Mutations in an antibody Fv directed at a bacterial benzoate catabolism regulator

The target is an anaerobic benzoate catabolism transcriptional regulator, with the sequence: MSVLIKKNVQIIERNGKPEYAVLPYDDYIALTGYDNGQTVPHEVVEMMVVDDMSIIKAWRKYLGLTQKNVAAKAGISQSALAQIERAGQNPHRNTLVKLAKAMNLQLEQLDLEEN

The starting antibody Fv is: VH: QVQLVQSGAEVKKPGSSVKVSCKASGGTFSGDLVSWVRQAPGQGLEWMGWIYPKRGKTNYAQKFQGRVIITADESSNTAYMELNSLKSEDTAVYYCAKEPFGEGGVRPSDILIGLDIWGQGTMVTVSS VL: DIVLTQTPLSLPVSLGDQASISCRSSQSVLYSNPLNSLHWYLQKPGQSPKLLIYKISNRYSGVPDRFSGSGSGTDFTLKISRVEAEDLGVYFCSQDDGAITITFGAGTKLELK

Co-folded model of the target and the binder:
Amino acid sequence: MSVLIKKNVQIIERNGKPEYAVLPYDDYIALTGYDNGQTVPHEVVEMMVVDDMSIIKAWRKYLGLTQKNVAAKAGISQSALAQIERAGQNPHRNTLVKLAKAMNLQLEQLDLEEN
Amino acid sequence: QVQLVQSGAEVKKPGSSVKVSCKASGGTFSGDLVSWVRQAPGQGLEWMGWIYPKRGKTNYAQKFQGRVIITADESSNTAYMELNSLKSEDTAVYYCAKEPFGEGGVRPSDILIGLDIWGQGTMVTVSS
Amino acid sequence: DIVLTQTPLSLPVSLGDQASISCRSSQSVLYSNPLNSLHWYLQKPGQSPKLLIYKISNRYSGVPDRFSGSGSGTDFTLKISRVEAEDLGVYFCSQDDGAITITFGAGTKLELK
Repeated sequence: MSVLIKKNVQIIERNGKPEYAVLPYDDYIALTGYDNGQTVPHEVVEMMVVDDMSIIKAWRKYLGLTQKNVAAKAGISQSALAQIERAGQNPHRNTLVKLAKAMNLQLEQLDLEEN
Repeated sequence: QVQLVQSGAEVKKPGSSVKVSCKASGGTFSGDLVSWVRQAPGQGLEWMGWIYPKRGKTNYAQKFQGRVIITADESSNTAYMELNSLKSEDTAVYYCAKEPFGEGGVRPSDILIGLDIWGQGTMVTVSS
Repeated sequence: DIVLTQTPLSLPVSLGDQASISCRSSQSVLYSNPLNSLHWYLQKPGQSPKLLIYKISNRYSGVPDRFSGSGSGTDFTLKISRVEAEDLGVYFCSQDDGAITITFGAGTKLELK
């Protein structure tokens, strides 16, 4: 990941040695990829858009998790997860909560806002 | 700010082909989808297909499958649409338009928000 | 194939009127699939189309708050609370299907009486 950070970086020195850099919060997020629990990575979006994957399947593959392990942690069968992962499915909100917990995600990273 | 600048108007004979270019300035295509949309005189909008330049993957509308070829050259920030076997009903303004894909993280609700940046259009006239 | 039916096809108004444009889809918009969504565009005379409302109800950057979108399932509405001269033109709805293809409605021309 490469972000051009120019005039907005201040360097704090200690004993003549650079020790801290201060930059705008949005630049920090872009540079580090830190997520405050509300977003999906570009790679997940690419799987959804270009490879026609559901958001749940894209996240699971991105995180390197198997259907078996995610289903077990979510308290559902592997076949139920396979059905939920098909494109165009609309799983119940309670199911999304279980899947988010199983994948160590926030619900906001799986759930769409009401239209 | 990204702008899309298209090649100039063309007059073609039936049976020939046309290739319209669309160059991005002030940014790049490679992280976005680029669509081609046409509009016959006095008519509505008709989506032709998209390309994802980063991977060269395309998706064509069924009506144009076999007649349209959409390509992109990342090094020149230029997308192309080629339409073959032209007929008089292909007379239209041809637009390129991009859809933001998002660099970095995006909220799920902001994935594919529609065609936000459009080129100026290229008039293609097919007449004998 | 998705078919989007817009009504009316022509909408004569006076400036300051409220305007309402309908878009009906042959295929339901699925909220759990962000790729299957409905958008609105405005094409002013002699210009390229511009994105107005995305994902049913979200105003694109720079779009005045007199524009609002609503609807669910197969029935969608664009409303303009007070029409201004800059709002005149042709409005198109569009829908992405689950295979990432785009369909446009035939358009609604908003014009002065």

The site centres on a target helix presenting H42, V45, E46 and V49 to D51. Heavy-chain CDR-H2 meets the acidic residues, CDR-H3 reaches across the valines to the neighbouring T39–P41 strand, and light-chain CDR-L1 lies near target L112. Numbering is sequential along each chain and follows no antibody scheme. None of these antibodies has been made or assayed, and all structures and binding effects are computed. Each trial mutates the baseline, the best design so far, and is compared with it.

Trial 1. Heavy-chain G105Y + light-chain P34G. The CDR-H3 glycine only grazes target T39 and V40, while the CDR-L1 proline rests against target M48 and L112. The pair is predicted to improve binding and becomes the baseline. Y105 settles on target P41, and heavy-chain G104 gains a backbone hydrogen bond with target H42, whereas G34 makes little contact. Aromatic rings pack well against proline, which may explain the gain, though either mutation could contribute.

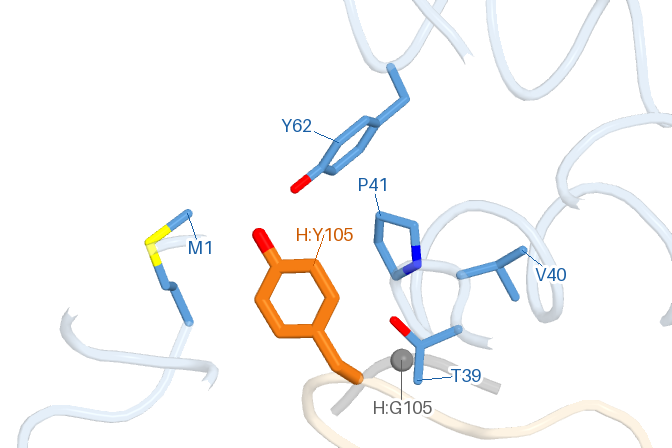
Heavy-chain G105Y near target T39, V40 and P41, with the old side chain gray, the new one orange and target residues blue. Throughout, dashed lines are the polar contacts of just the one model drawn; a bond that most other predictions lack is treated as absent in the text.

Trial 2. Heavy-chain G102V + Y105F. In CDR-H3, the G102 backbone hydrogen-bonds to target H42, and Y105 lies on target P41. This variant underperforms in silico and is set aside. V102 loses the hydrogen bond, and F105 contacts target G33 instead of P41. A branched residue may distort a turn that glycine adopts easily, but the missing tyrosine hydroxyl could also matter.

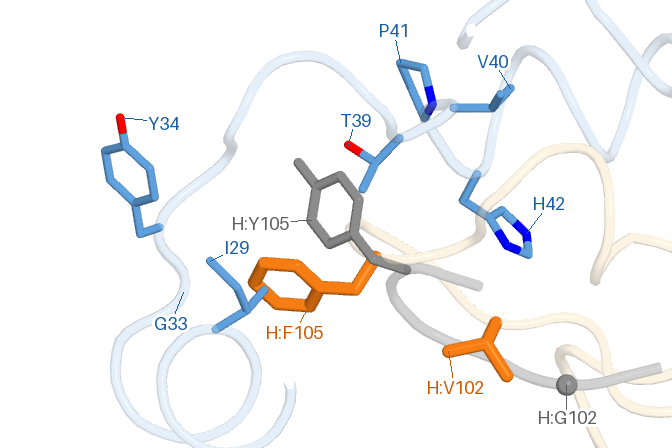
Heavy-chain G102V + Y105F with target G33, P41 and H42.

Trial 3. Heavy-chain Y52G + P108E. Y52, in CDR-H2, hydrogen-bonds to target E46 and leans on E46 and V50; P108, in CDR-H3, touches target L112. The combination is predicted to destabilize the complex severely and is dropped. The antibody can no longer be placed reliably, so any explanation is tentative. Glycine removes an entire aromatic contact, and glutamate brings negative charge toward an acidic stretch of the target.

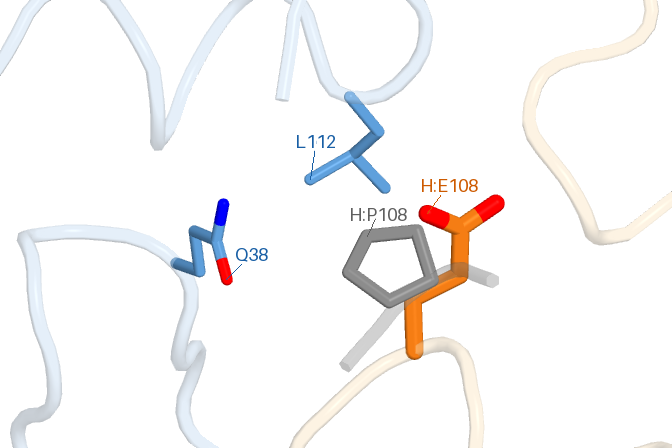
Heavy-chain P108E with target Q38 and L112.

Trial 4. Heavy-chain L112Y + light-chain K55R. The CDR-H3 leucine brushes target V49, and the CDR-L2 lysine brushes target N115. The mutations are predicted to diminish binding, so the baseline stands. Y112 contacts target M48 and V49 and hydrogen-bonds to the M48 backbone, while R55 remains peripheral. The whole pose shifts, suggesting that the larger ring wins its contacts at the expense of the overall fit.

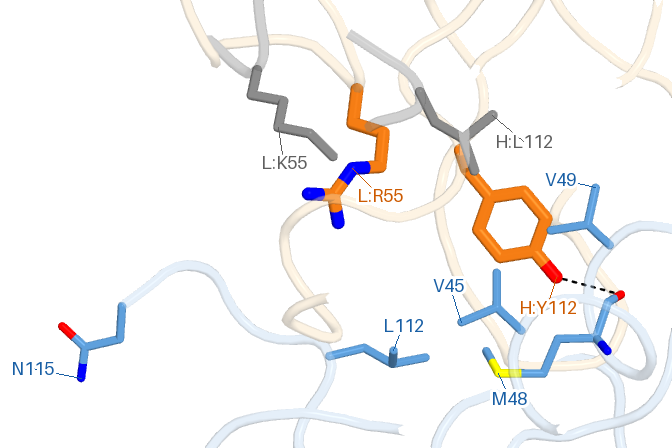
Heavy-chain L112Y + light-chain K55R with target M48, V49, L112 and N115.

Trial 5. Heavy-chain Y52R + light-chain S37R. Y52 engages target E46 and V50, whereas S37, in CDR-L1, has no lasting target contact. The pair is predicted to be strongly deleterious and is discarded. Again no dependable binding geometry emerges. Arginine might seem a natural partner for E46, but it may be a poor substitute for a ring that also covers V50. The light-chain arginine could be disruptive too.

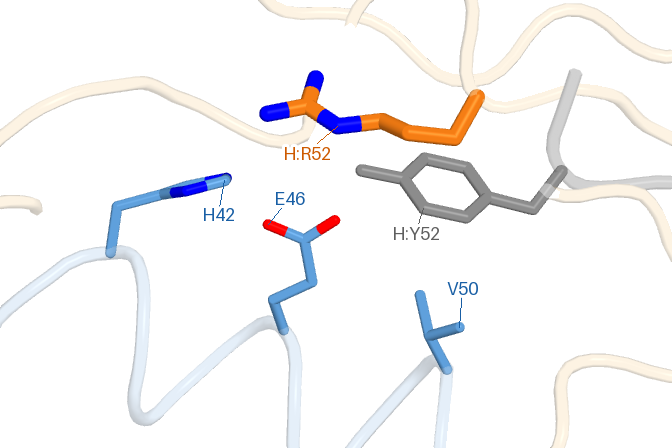
Heavy-chain Y52R with target H42, E46 and V50.

Trial 6. Heavy-chain E103Y + P108R. Both lie in CDR-H3, where E103 skims target H42 and P108 touches target L112. The variant outperforms in silico and is the new baseline. Y103 contacts target V3 and A30 and hydrogen-bonds to D27. R108 pairs its backbone with target Q38 and hydrogen-bonds to the backbone of target E108, D111 and E113. Heavy-chain Y105 and R107 also engage target A30 and I29, respectively. The gain probably reflects this wider footprint, which now includes the target helix spanning Y25–T32.

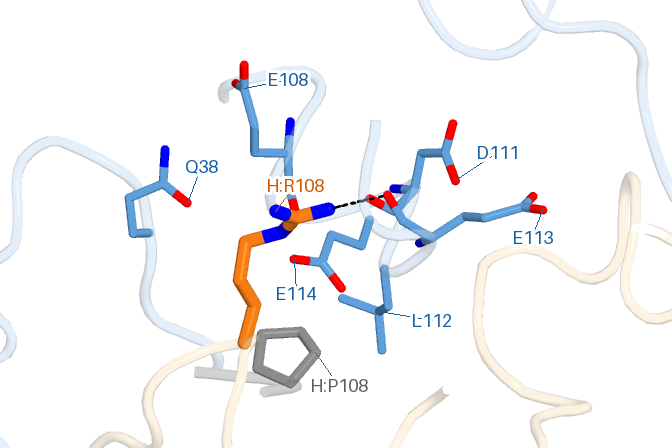
Heavy-chain P108R with target Q38, E108, D111 and E113, the old binder being superimposed on the new pose.

Trial 7. Heavy-chain Y105V + light-chain K55R. Y105 now covers target A30, T32, G33, T39 and P41 and shares a backbone hydrogen bond with A30; K55 just reaches target L112. Together the mutations are predicted to impair binding, and neither is kept. V105 retains only T39, and R55 stays marginal. Valine seems too short to bridge the target's helix and strand, although K55R is not tested alone.

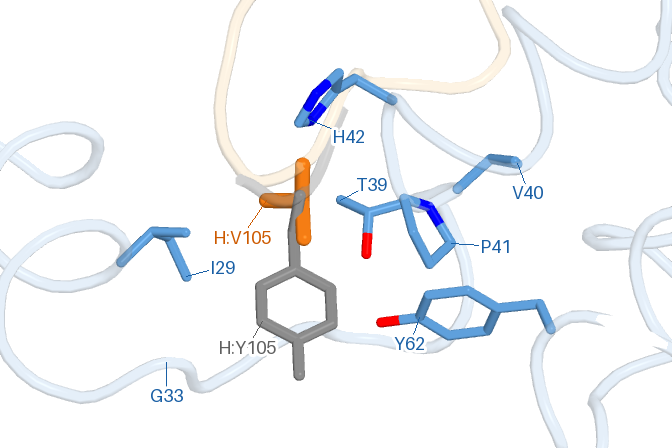
Heavy-chain Y105V with target G33, T39 and P41.

Trial 8. Heavy-chain R108Y + light-chain L30F. R108 links target Q38 to the E108–E113 segment, and L30, in CDR-L1, grazes target E113. The predicted effect is neutral, leaving the baseline in place. Y108 lies against target V40, V45, I55 and L112 and hydrogen-bonds to W59 and the Q109 backbone, while F30 makes only glancing contact. Hydrophobic packing apparently compensates for the arginine's polar network.

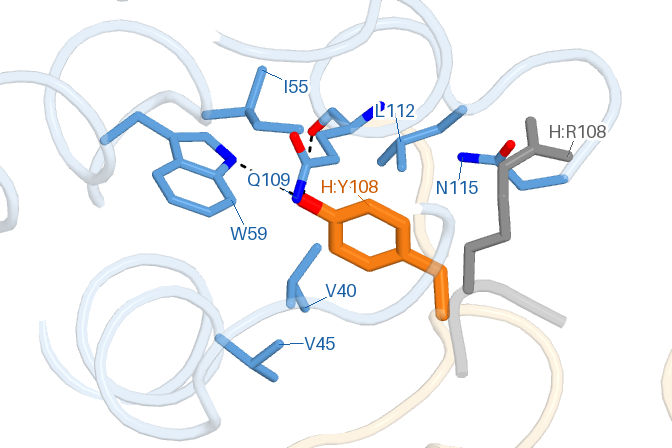
Heavy-chain R108Y with target V40, V45, I55, W59 and Q109.

Trial 9. Heavy-chain R108I + light-chain N33D. The arginine again starts from its contacts with target Q38 and E108–E113, and the CDR-L1 asparagine hovers by target L110–E113. Predicted binding is essentially unchanged, and the pair is not adopted. I108 preserves the backbone bond to Q38 and nestles against target T39, V40, Q109 and L112; D33 meets target I55. Positive charge thus appears dispensable at heavy-chain 108.

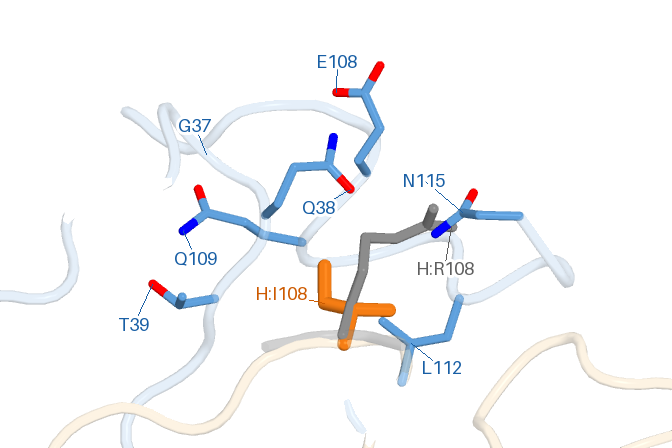
Heavy-chain R108I with target Q38, T39, Q109 and L112.

Trial 10. Heavy-chain Y52F + G104A. Y52 hydrogen-bonds to target E46, and G104 pairs its backbone with target H42. These conservative mutations are predicted to be deleterious and are left behind. F52 still contacts E46 and V50 but has no hydroxyl to donate. A104 keeps the H42 bond and adds one to target A30, yet heavy-chain Y103 loses its bond to target D27. The missing hydroxyl, a slight rearrangement of the loop, or both may be responsible.

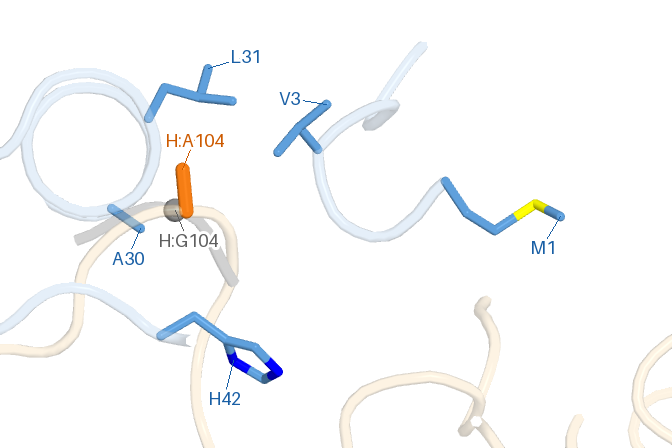
Heavy-chain G104A with target A30, L31 and H42.

Trial 11. Heavy-chain V106M + light-chain L30T. V106, in CDR-H3, pairs its backbone with target V40 and touches H42; L30 is at the fringe of target E113. The variant performs on a par with the baseline in silico and is not retained. M106 keeps those contacts and reaches target V45, and T30 hydrogen-bonds to E113. Heavy-chain R108, however, lets go of target Q38, so gains and losses may cancel.

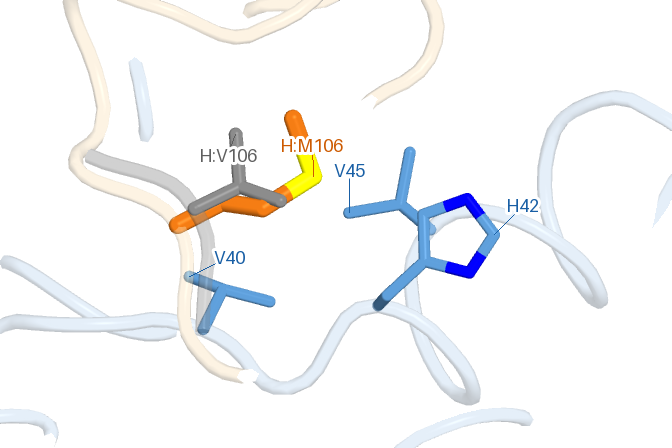
Heavy-chain V106M with target V40, H42 and V45.

Trial 12. Heavy-chain Y105N + I111L. Y105 spans the target surface from A30 to P41, and I111, also in CDR-H3, sits against target V40 and V45. The pair is predicted to impair binding sharply and is rejected. N105 touches only target T39, and heavy-chain Y103 loses target D27 and A30. L111 keeps its partners and adds target L112. As with valine, a smaller residue at 105 seems to loosen the loop tip, though leucine may share the blame.

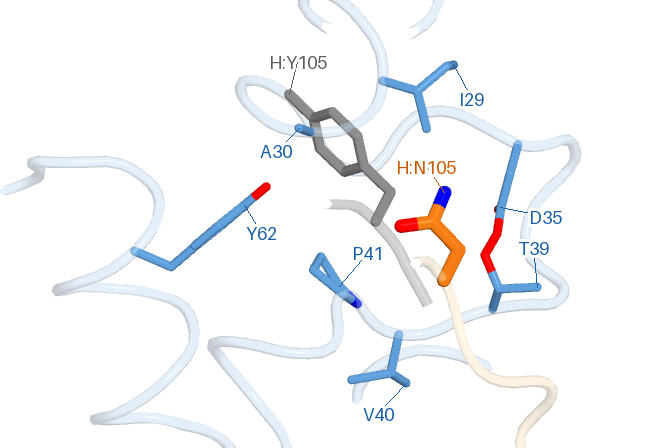
Heavy-chain Y105N with target A30, T39 and P41.

Trial 13. Heavy-chain R108P + light-chain G34P. R108 engages target Q38 and E108–E113, while G34 lightly touches target L112 and E113. Restoring the original prolines is predicted to destabilize the complex, so the baseline holds. Each proline contacts only target L112. Proline has neither a backbone NH nor the reach of arginine, tyrosine or isoleucine, which plausibly hurts at 108; the light-chain contribution cannot be separated.

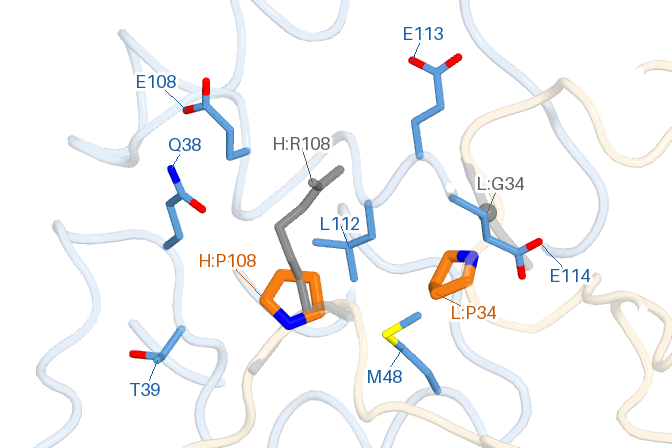
Heavy-chain R108P + light-chain G34P with target Q38, E108, L112 and E113.

Trial 14. Heavy-chain G31N + K54D. G31, in CDR-H1, skirts target H42, and K54, in CDR-H2, forms a salt bridge with target E46. The mutations are predicted to be neutral and are not carried forward. N31 remains peripheral, D54 puts a like charge beside E46, and heavy-chain Y52 gains a hydrogen bond to H42. Tolerance of the charge reversal suggests that this salt bridge contributes little.

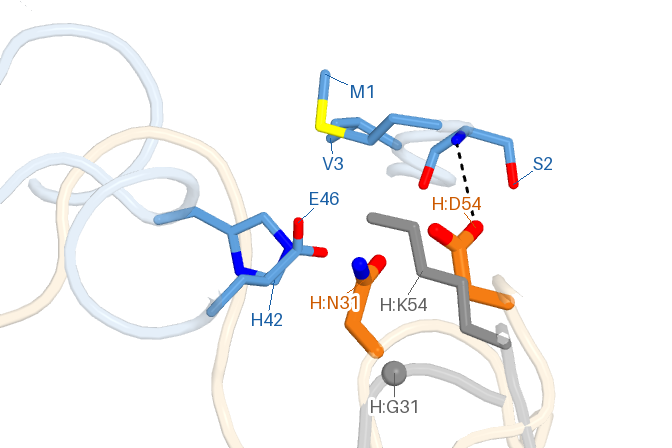
Heavy-chain G31N + K54D with target H42 and E46.

Trial 15. Heavy-chain V106F + I111M. V106 contacts target V40 and H42, and I111 contacts target V40 and V45. The variant underperforms by a wide margin in silico and is abandoned. Both new residues keep these contacts, and M111 adds target L112, but heavy-chain Y103 loses target D27 and A30, and Y105 loses its packing against A30. Extra bulk may lever the loop tip off that helix. Since methionine is tolerated at 106, the rigid ring or the change at 111 is a likelier cause than size alone.

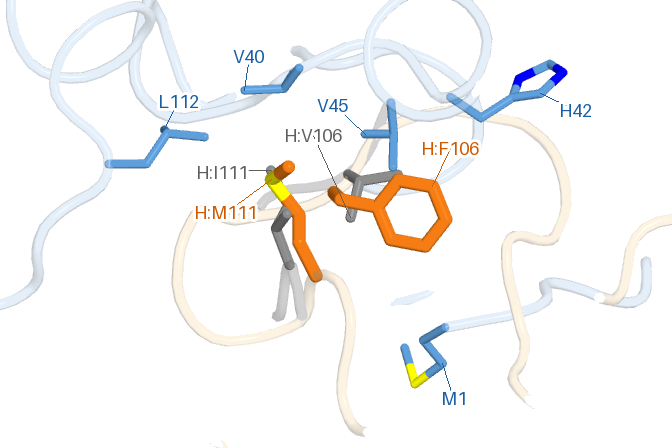
Heavy-chain V106F + I111M with target V40, H42, V45 and L112.

Trial 16. Heavy-chain F101L + S109H. In CDR-H3, F101 lies across target V45, V49 and V50, while S109 makes no consistent contact. The pair is predicted to boost binding and takes over as the baseline. L101 keeps V45 and V49, H109 comes just within reach of target L112 and E114, and heavy-chain R108 trades a hydrogen bond to the target E113 backbone for one to E114. These modest changes do not clearly explain the improvement.

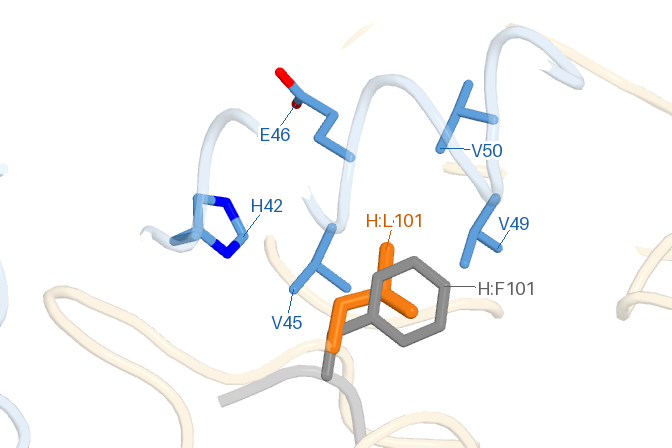
Heavy-chain F101L with target V45, V49 and V50.

Trial 17. Heavy-chain R55Y + Y103T. R55, in CDR-H2, forms a salt bridge with target D51; Y103 contacts target M1, D27 and A30 and hydrogen-bonds to D27. The computed outcome is neutral, and the baseline stays. Y55 rests against target E46 and hydrogen-bonds to it, whereas T103 makes only faint contacts. Gains around E46 may offset losses at the loop tip, or Y103 may matter less than its contacts imply.

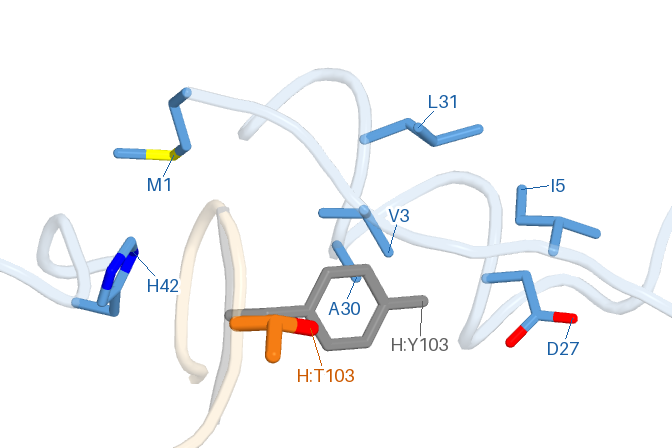
Heavy-chain Y103T with target M1, D27 and A30.

The best design overall comes from trial 16 and carries heavy-chain F101L + E103Y + G105Y + P108R + S109H and light-chain P34G. It far outperforms the starting antibody in silico, and its interface is predicted with confidence. Its sequence is: VH: QVQLVQSGAEVKKPGSSVKVSCKASGGTFSGDLVSWVRQAPGQGLEWMGWIYPKRGKTNYAQKFQGRVIITADESSNTAYMELNSLKSEDTAVYYCAKEPLGYGYVRRHDILIGLDIWGQGTMVTVSS VL: DIVLTQTPLSLPVSLGDQASISCRSSQSVLYSNGLNSLHWYLQKPGQSPKLLIYKISNRYSGVPDRFSGSGSGTDFTLKISRVEAEDLGVYFCSQDDGAITITFGAGTKLELK

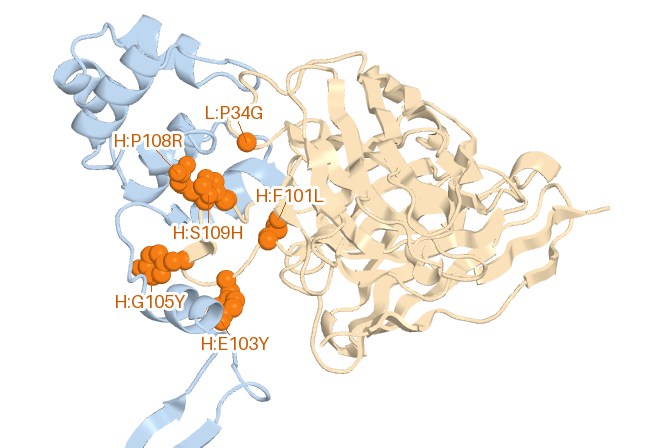
The final complex, with the target pale blue, the binder pale orange and side chains that differ from the start as orange spheres.

The predictions favor a CDR-H3 that runs along the target's backbone, with heavy-chain 104, 105, 106 and 108 hydrogen-bonding to target H42, A30, V40 and Q38. Heavy-chain 105 is best served by tyrosine, spanning target A30 to P41, while 103 can use tyrosine to reach target D27. Position 108 accepts arginine, tyrosine or isoleucine. The target's V40, V45 and V49 suit moderate aliphatic side chains, namely heavy-chain L101, V106, I111 and L112. Heavy-chain Y52 supplies both a ring and a hydroxyl at target E46 and V50, whereas the neighbouring salt bridges appear replaceable. Light-chain S32–G34 completes the modelled interface by hydrogen-bonding to the target's C-terminal tail.

Because all mutations come in pairs, the cautions are inferences. The predictions disfavor replacing heavy-chain Y52, Y105 or I111, adding side chains at G102 or G104, placing aromatic rings at 106 or 112, and putting proline or glutamate at 108. Added local contacts seem to count for little when they displace the loop as a whole.